Side-chain replacements in a minibinder against bacterial peptide deformylase

Target sequence: MAVRPIVLYGDPVLREKAKPVEKIDQAVKNLVADMTATLKNAKGLGLAAPQVGEPVRIFILDLSAVDLTESVRVFINPEIMETSGEVVLEEGCLSFPGIYQKINRPERVKMKATGLDGKSFTVYAGGMLARAMLHEFDHLEGKLFIDYFSPVSRALLKGKLKRLAAAL

Starting design, 72 residues: SGEPVKLYFPPEEHKKMLEEAQRNNLSTDEELRKLLRKYAKKEFPKITEEEFENAAKYAVKKIKKILKILAQ

A model of the two together, with the target as the first chain:
């Protein structure tokens, strides 16, 4: 279990469409363990595998933020089954240090995924958990939260985004 | 066996549900399942009865634990 470097904006891996996990083997389990350590070290709510340089369809969420009896949950090969509603909430992203923006997304989500045990499960979520699930799912599609910024917001952040990309 | 289903309400709705349980002194599995059904159908109106029953097995236990903590 090791903390991995978090990939910053500008790295092409963040724009790749992540590949499905075909077999949950030791390499997948080791990746998830490292992602968990990385998320906890960064004190984040969620992390997608592309953010640690691995373009595979895995994200994790620390569910203890919404349920004290929960811990980190693994979503392998997730699929959005339904969304409903609309809400504007502020988002940040570990791949965009210091950048926060209000983003309009669906309010609720039904998502199906596979756990580390190879068994599928379904989540119905609203609130901040739904928001986090949709954000992390986008990473697996090569979509970044800046893609939702207005032209004005994008213009105001242009220099900051350029500096992040140049640091690579 | 059926696929596990998990419900995660928005925090305000979760709080309202717990407050209603406390206000009405609900404590039994049957009482809490009925309350959970009301909130689940309101928040997730397309949830099927099978999905709800699957989710309720776990969620009722969690609500009971939380209510014990709140009662101290």
């Amino acid at each position: 279990m090791a903390v991995r470097p978090i990939v910053l904006y500008g790295d092409p891996v963040l724009r790749e469409k992540a590949k499905p996990v075909e077999k949950i083997d030791q390499a997948v389990k080791n990746l998830v363990a490292d992602m968990t350590a990385t998320l906890k070290n960064a004190k984040g709510l969620g992390l997608a595998a592309p953010q640690v340089g691995e373009p595979v369809r895995i994200f994790i969420l620390d569910l203890s933020a919404v349920d004290l009896t929960e811990s980190v949950r693994v979503f392998i090969n997730p699929e959005i089954m339904e969304t409903s509603g609309e809400v504007v909430l502020e988002e940040g992203c570990l791949s965009f240090p210091g950048i926060y923006q209000k983003i309009n997304r669906p309010e609720r989500v039904k998502m199906k995924a596979t756990g580390l045990d190879g068994k599928s499960f379904t989540v119905y979520a609203g609130g901040m958990l739904a928001r986090a699930m949709l954000h992390e799912f986008d990473h697996l599609e090569g979509k970044l939260f800046i893609d939702y910024f207005s032209p004005v917001s994008r213009a105001l952040l242009k220099g900051k985004l350029k500096r992040l990309a140049a640091a690579l | 066996s059926g696929e596990p289903v998990k419900l995660y309400f928005p925090p305000e709705e979760h709080k309202k549900m717990l407050e209603e349980a406390q206000r009405n002194n609900l404590s039994t599995d049957e009482e809490l399942r009925k309350l959970l059904r009301k909130y689940a159908k309101k928040e997730f109106p397309k949830i099927t009865e099978e999905e709800f029953e699957n989710a309720a097995k776990y969620a009722v236990k969690k609500i009971k634990k939380i209510l014990k903590i709140l009662a101290q």

The starting design lays its first strand alongside a target strand, with backbone hydrogen bonds from binder Pro4, Lys6 and Tyr8 to target Thr122, Tyr124 and Gly126. Binder Tyr8 reaches into a largely hydrophobic patch, several binder side chains gather around target Tyr124, and salt bridges flank the pairing. All structures and binding effects here are computed predictions, with nothing measured. Each variant is built on and compared with the reference, the best design so far.

The first variant is I47V+E51I. Binder Ile47 rests against target Tyr124, while Glu51 touches and hydrogen-bonds to that tyrosine and forms a salt bridge with target Lys110. The predicted outcome for engagement of the target is essentially no change, and the starting design remains the reference. Both new side chains contact Tyr124. The polar links of Glu51 are gone, perhaps offset by hydrophobic contact.

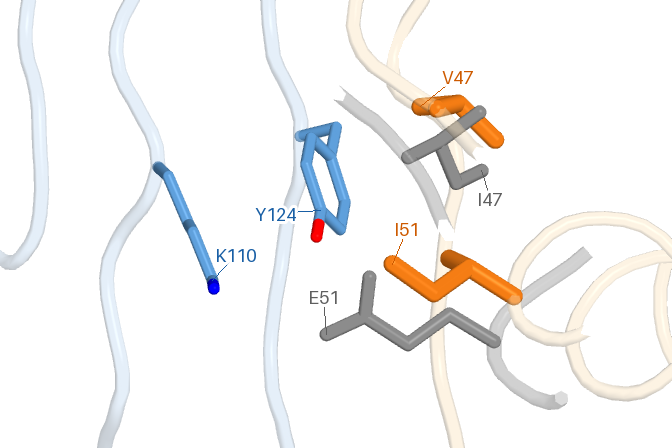
I47V+E51I beside target Lys110 and Tyr124, with old side chains gray, new ones orange and target residues blue. Throughout, dashed lines are the polar contacts of just the one model drawn; the text goes by what most predictions agree on, which may be fewer bonds.

F44M+I47V replaces binder Phe44, which lies against target Arg108, Tyr124 and Ala125, along with Ile47, next to Tyr124. Against the target, this makes for a much worse predicted binder, with no reliable placement. Val47 is tolerated in the previous variant, so suspicion falls on methionine, a flexible chain standing in for a broad, rigid ring.

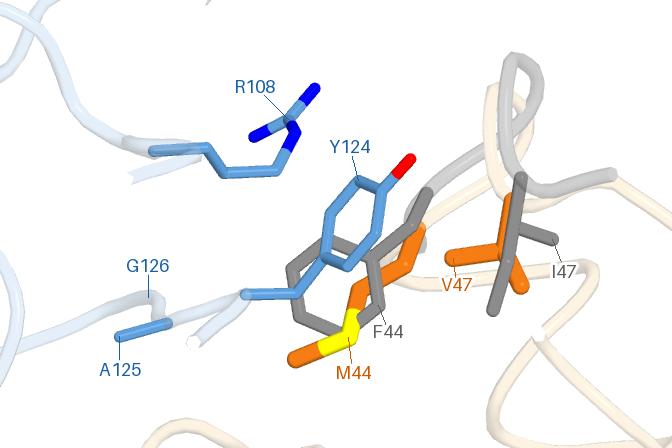
F44M+I47V with target Arg108, Tyr124, Ala125 and Gly126.

E51Q+Y58H alters binder Glu51, the partner of target Lys110 and Tyr124, and Tyr58, which hydrogen-bonds to target Glu70. The pair greatly weakens the modelled interaction, and the binding geometry becomes uncertain. Glutamine lacks the charge for a salt bridge and histidine has less reach than tyrosine; either could contribute.

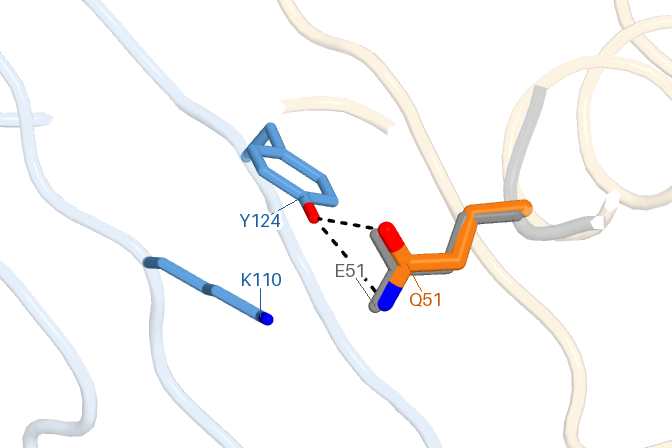
E51Q with target Lys110 and Tyr124.

In E3V+Y8F, binder Glu3 starts with a salt bridge to target Lys112, a hydrogen bond to Thr122 and contact with Ser120. Binder Tyr8 sits among target Leu63, Val123, Ala125 and Leu129 and hydrogen-bonds to Glu70. The computed binding call is about level with the reference, which stays. Val3 touches target Ser120 and Phe121, while Phe8 keeps the backbone pairing and adds target Phe75 and Met133. Extra nonpolar contact may balance the lost polar bonds.

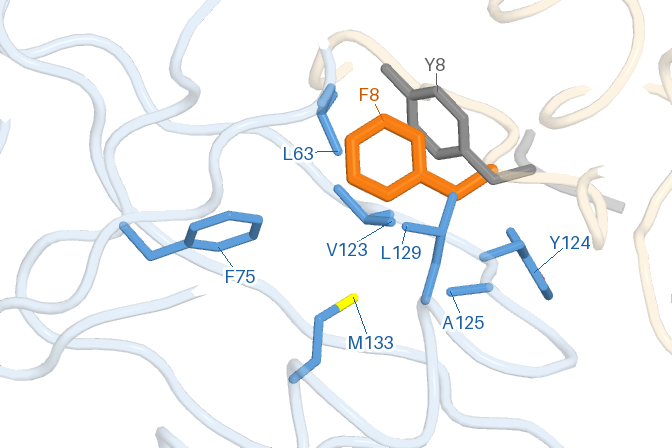
Y8F among target Leu63, Phe75, Val123, Tyr124, Ala125, Leu129 and Met133.

E3D+E51Q changes the binder glutamates that pair with target Lys112 and Lys110, respectively. The predicted outcome is a large loss, with no dependable model of the complex. Aspartate keeps the charge but shortens the reach, and glutamine keeps the reach but drops the charge, so both links may suffer together.

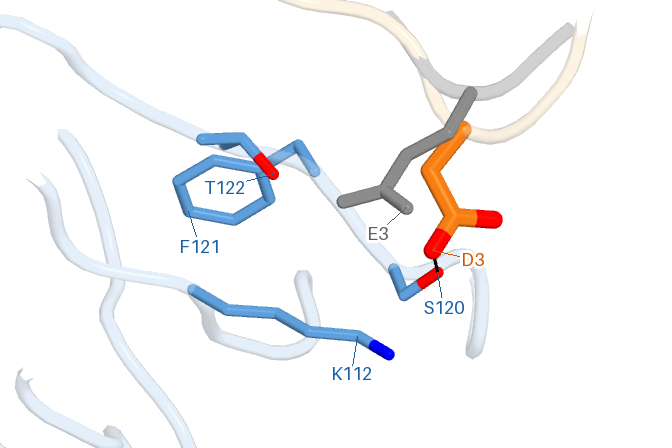
E3D with target Lys112, Ser120, Phe121 and Thr122.

Y8E+E51F replaces binder Tyr8, in the patch around target Leu63 and Leu129, and Glu51, beside target Lys110 and Tyr124. The result is expected to be a far worse binder, and it finds no convincing position. Placing a carboxylate among hydrophobic side chains and near target Glu70 is plausibly costly, though the bulky Phe51 could also interfere.

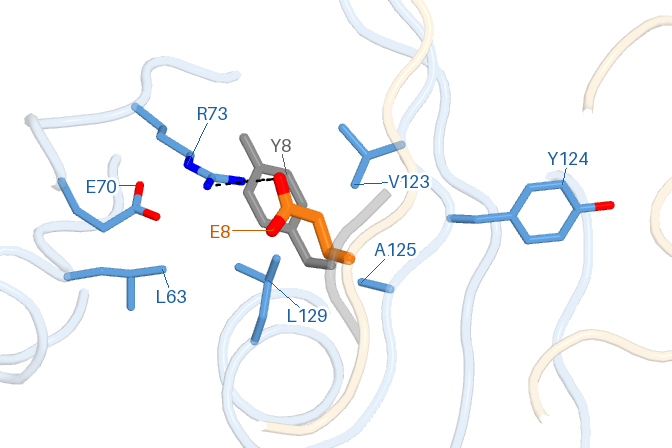
Y8E with target Leu63, Glu70, Arg73, Val123, Tyr124, Ala125 and Leu129.

F44L+E51L puts leucine at two binder positions bordering target Tyr124, where Phe44 also meets Arg108 and Ala125 and Glu51 pairs with Lys110. This sharply weakens the predicted interaction and leaves the arrangement unresolved. As with Met44, hydrophobicity may be a poor substitute for the ring's shape, but the replacement at 51 confounds that reading.

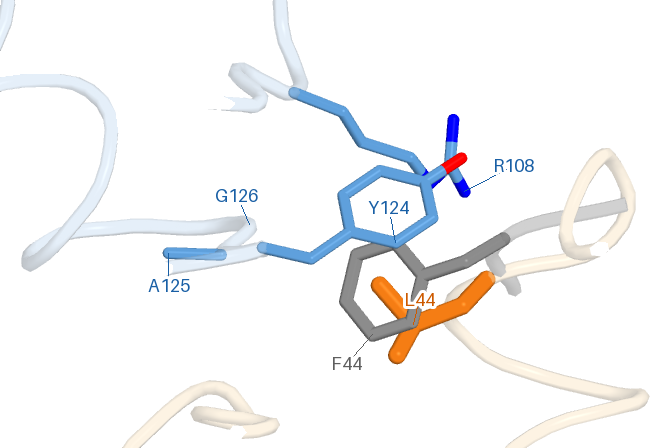
F44L with target Arg108, Tyr124, Ala125 and Gly126.

I47L+I66T changes binder Ile47, against target Tyr124, and Ile66, which has no steady target contact. Computed binding is much improved, and this variant becomes the reference. Leu47 still meets Tyr124, and Thr66 grazes target Asp67 and Thr69. Elsewhere, binder Pro11 gains target Val66 and Met128, and binder Tyr8 trades target Glu70 for Met133, while binder Leu7 eases off Tyr124. The binder may sit more favorably, but similar shifts accompany the earlier neutral variants, so the contacts do not fully explain the gain or assign it to either replacement.

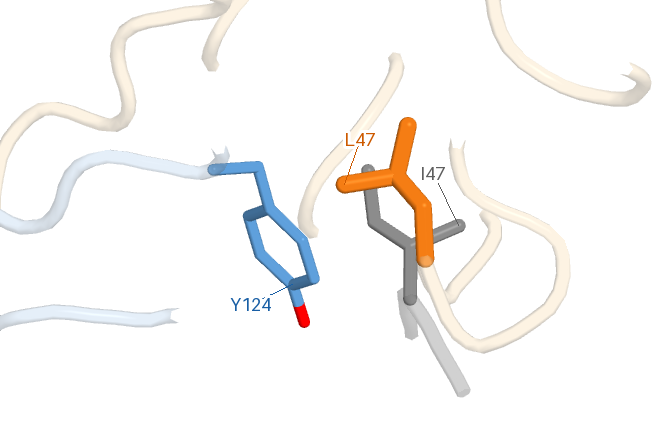
I47L beside target Tyr124.

L7N+E51D replaces binder Leu7, now only brushing target Tyr124, and Glu51, still bonded to target Lys110 and Tyr124. The modelled outcome is a heavy loss, without a trustworthy bound structure. Asparagine may destabilize the binder's pairing strand, and aspartate may be too short to serve both partners of Glu51.

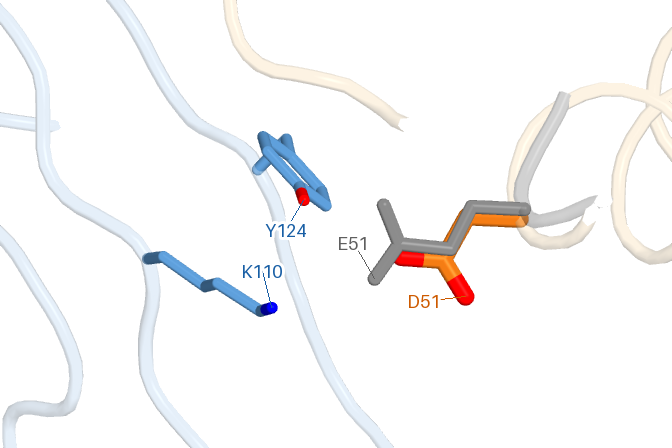
E51D, laid onto the earlier design's pose, with target Lys110 and Tyr124.

P10F+E43G changes binder Pro10, which lies over target Gly126 and Gly127, and Glu43, which sits near the like-charged target Glu107. This makes for a much poorer predicted binder whose placement is unclear. Any relief from charge repulsion may be outweighed by a large ring crowding the target's backbone, or by glycine loosening the binder's second helix.

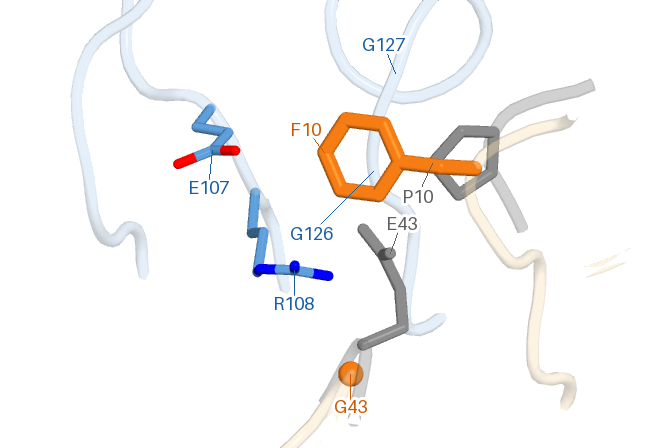
P10F+E43G with target Glu107, Arg108, Gly126 and Gly127.

P4N+E51L replaces binder Pro4, whose backbone bonds to target Thr122, and Glu51, the partner of target Lys110 and Tyr124. The expected interaction is far weaker. Asn4 keeps the backbone bond and adds contact with target Phe121, but Leu51 loses the polar links and only skims Tyr124. Giving up those links without good packing in return is a plausible cause, although Asn4 is not cleared.

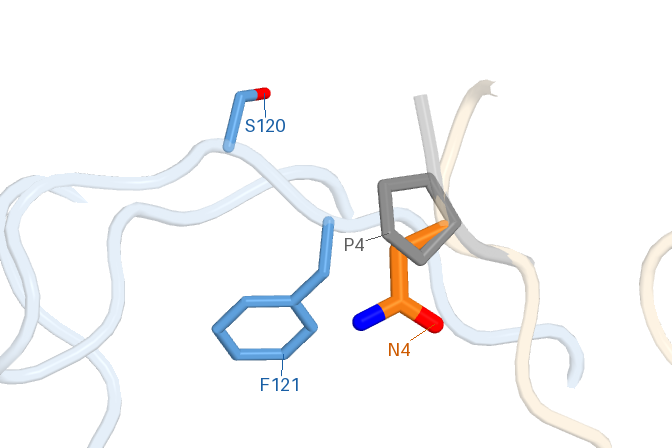
P4N with target Ser120 and Phe121.

L7I+E51A alters binder Leu7, in slight contact with target Tyr124, and Glu51, which links that tyrosine and target Lys110. The computed call is far below the reference. Ile7 and Ala51 each make only marginal contact with Tyr124, and binder Tyr8 loses target Met133. Alanine offers neither the bonds of glutamate nor the bulk of isoleucine, which may explain the drop, though Ile7 could also disturb the binder's fold.

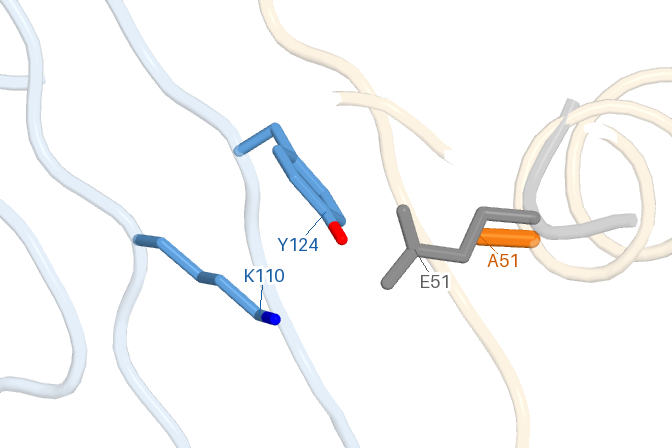
E51A with target Lys110 and Tyr124.

E3R+P10H changes binder Glu3, bonded to target Lys112 and Thr122, and Pro10, over target Gly126 and Gly127. The predicted effect on engagement is a large loss. Arg3 hydrogen-bonds to target Ser120 but puts positive charge beside Lys112. His10 hydrogen-bonds to target Glu107 and the Gly127 backbone, while binder Pro11 loses target Val66 and Met128. The new bonds apparently cannot repay the repulsion and lost packing.

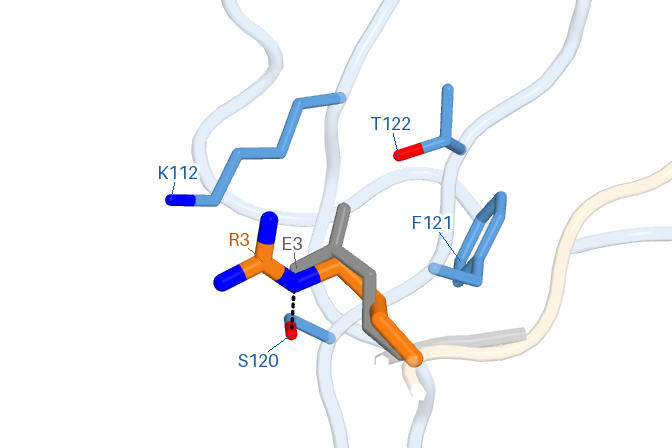
E3R with target Lys112, Ser120, Phe121 and Thr122.

E3T+F9S replaces binder Glu3, the partner of target Lys112 and Thr122, and Phe9, which lightly touches target Gly126 and Leu129. The variant is modelled as a far worse binder. Thr3 keeps contact with target Ser120 and Phe121 without the polar bonds, and Ser9 only brushes Gly126. Binder Tyr8 returns from target Met133 to Glu70, and Pro11 loses its target contacts. Since similarly sized Val3 is tolerated in another pairing, the loss of Phe9, perhaps a support for the fold, may matter more.

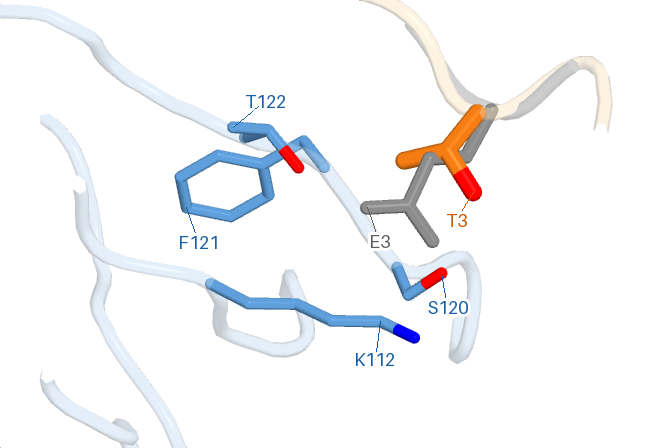
E3T with target Lys112, Ser120, Phe121 and Thr122.

K6Y+E43M changes two binder residues that face like charges: Lys6, touching target Val123 near Arg73, and Glu43, near target Glu107. The pair greatly strengthens the predicted interaction and becomes the reference. Tyr6 keeps the backbone pairing and lies against target Arg73, Phe121 and Val123, whereas Met43 only grazes target Arg108. Binder Tyr58 also gains packing with target Glu70, and binder Ile69 with target Leu68. The likely benefit is less repulsion, together with an aromatic face that suits both arginine and hydrophobic neighbors.

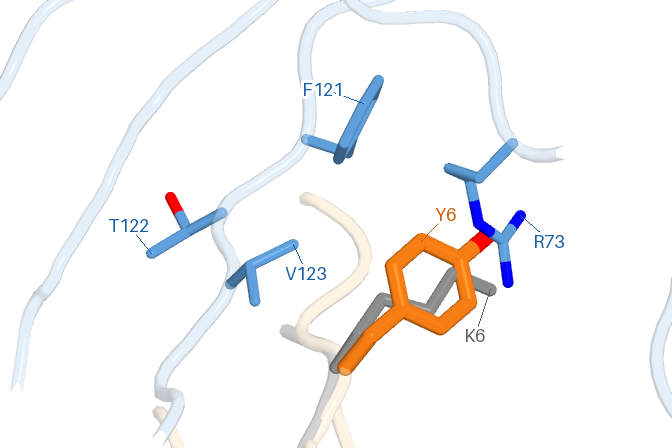
K6Y with target Arg73, Phe121, Thr122 and Val123.

L47R+I69A replaces binder Leu47, against target Tyr124, and Ile69, against target Leu68. Computed binding is weakened relative to the reference. Arg47 still meets Tyr124, but Ala69 has no steady contact, and binder Tyr58 and Lys65 lose packing with target Glu70 and Thr69, respectively. The binder's third helix seems to loosen from that target loop, and added positive charge may also be unwelcome in a region that includes target Lys110.

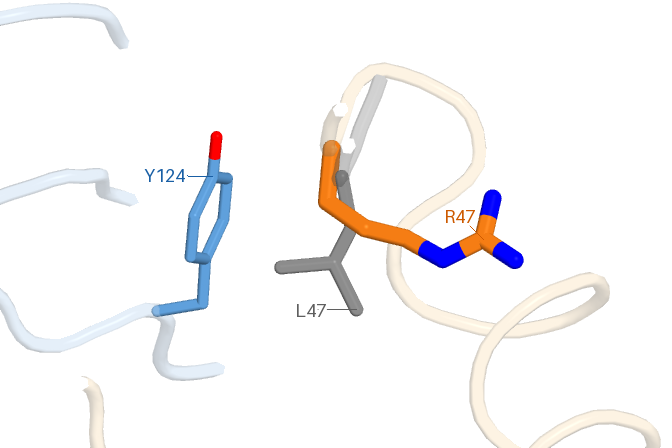
L47R beside target Tyr124.

P4K+M43E changes binder Pro4, backbone-bonded to target Thr122, and Met43, at the edge of target Arg108. The predicted outcome is little or no change, so the reference stands. Lys4 keeps the backbone bond, and Glu43 skims target Arg108 and Gly126. Restoring the glutamate at no evident cost suggests that Tyr6 supplies most of the earlier gain, unless Lys4 masks a loss.

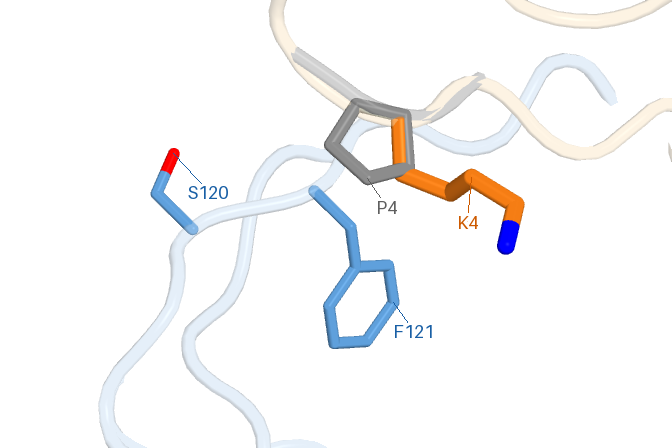
P4K with target Ser120 and Phe121.

L7R+Y58D replaces binder Leu7, just touching target Tyr124, and Tyr58, which now hydrogen-bonds to target Glu70 and Arg73. This makes for a far worse expected binder, with no credible docking arrangement. Aspartate removes the long aromatic side chain and brings negative charge toward Glu70, while Arg7 may unsettle the binder's strand; their effects cannot be separated.

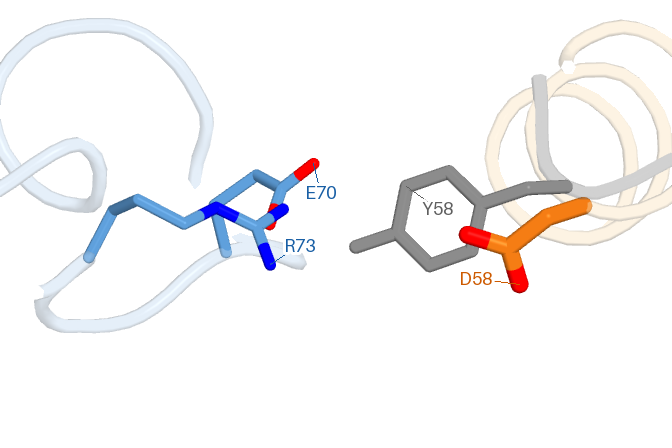
Y58D, laid onto the earlier design's pose, with target Glu70 and Arg73.

The best design overall carries K6Y+E43M+I47L+I66T. It is predicted to bind far better than the starting design, with a confidently modelled interface.

Final sequence: SGEPVYLYFPPEEHKKMLEEAQRNNLSTDEELRKLLRKYAKKMFPKLTEEEFENAAKYAVKKIKKTLKILAQ

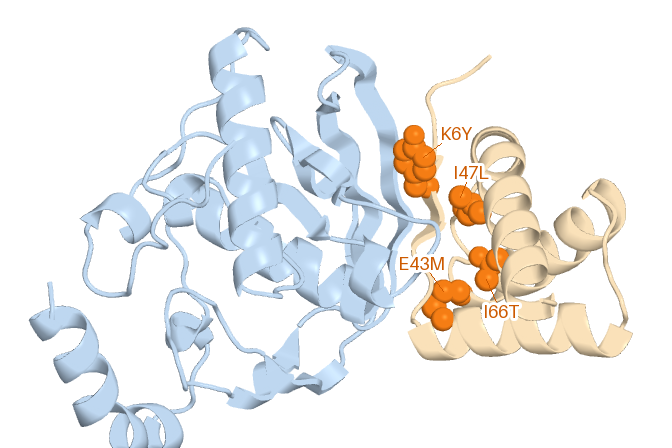
The whole final complex, with the target pale blue, the binder pale orange and side chains that differ from the start as orange spheres.

The predictions favor a binder that pairs its backbone with target Thr122, Tyr124 and Gly126 and presents aromatic side chains from that strand. Tyrosine at binder position 6 suits target Arg73, Phe121 and Val123, and tyrosine or phenylalanine at 8 suits the patch around target Leu63 and Leu129. Around target Tyr124, they favor binder Val5, Phe44 and Leu47, with Glu51 also reaching target Lys110. Isoleucine is the only replacement at 51 seen without a predicted loss. Binder Glu3 complements target Lys112, though valine is tolerated alongside Phe8.

Beyond the strand, the predictions favor keeping binder Pro10 over the target's glycines, Pro11 against target Val66 and Met128, Tyr58 at target Glu70 and Arg73, and Ile69 against target Leu68. Thr66, gained together with Leu47, is worth retaining, as are binder Leu7 and Phe9 despite their slight contacts. Binder positions 4 and 43 appear to allow some variety. The features to avoid are like charges facing each other, an acid in the hydrophobic patch, bulky rings at 10, shortened glutamates at 3 and 51, and loss of the rings at 44 and 58. Because every variant changes two residues, each single-position preference remains an inference.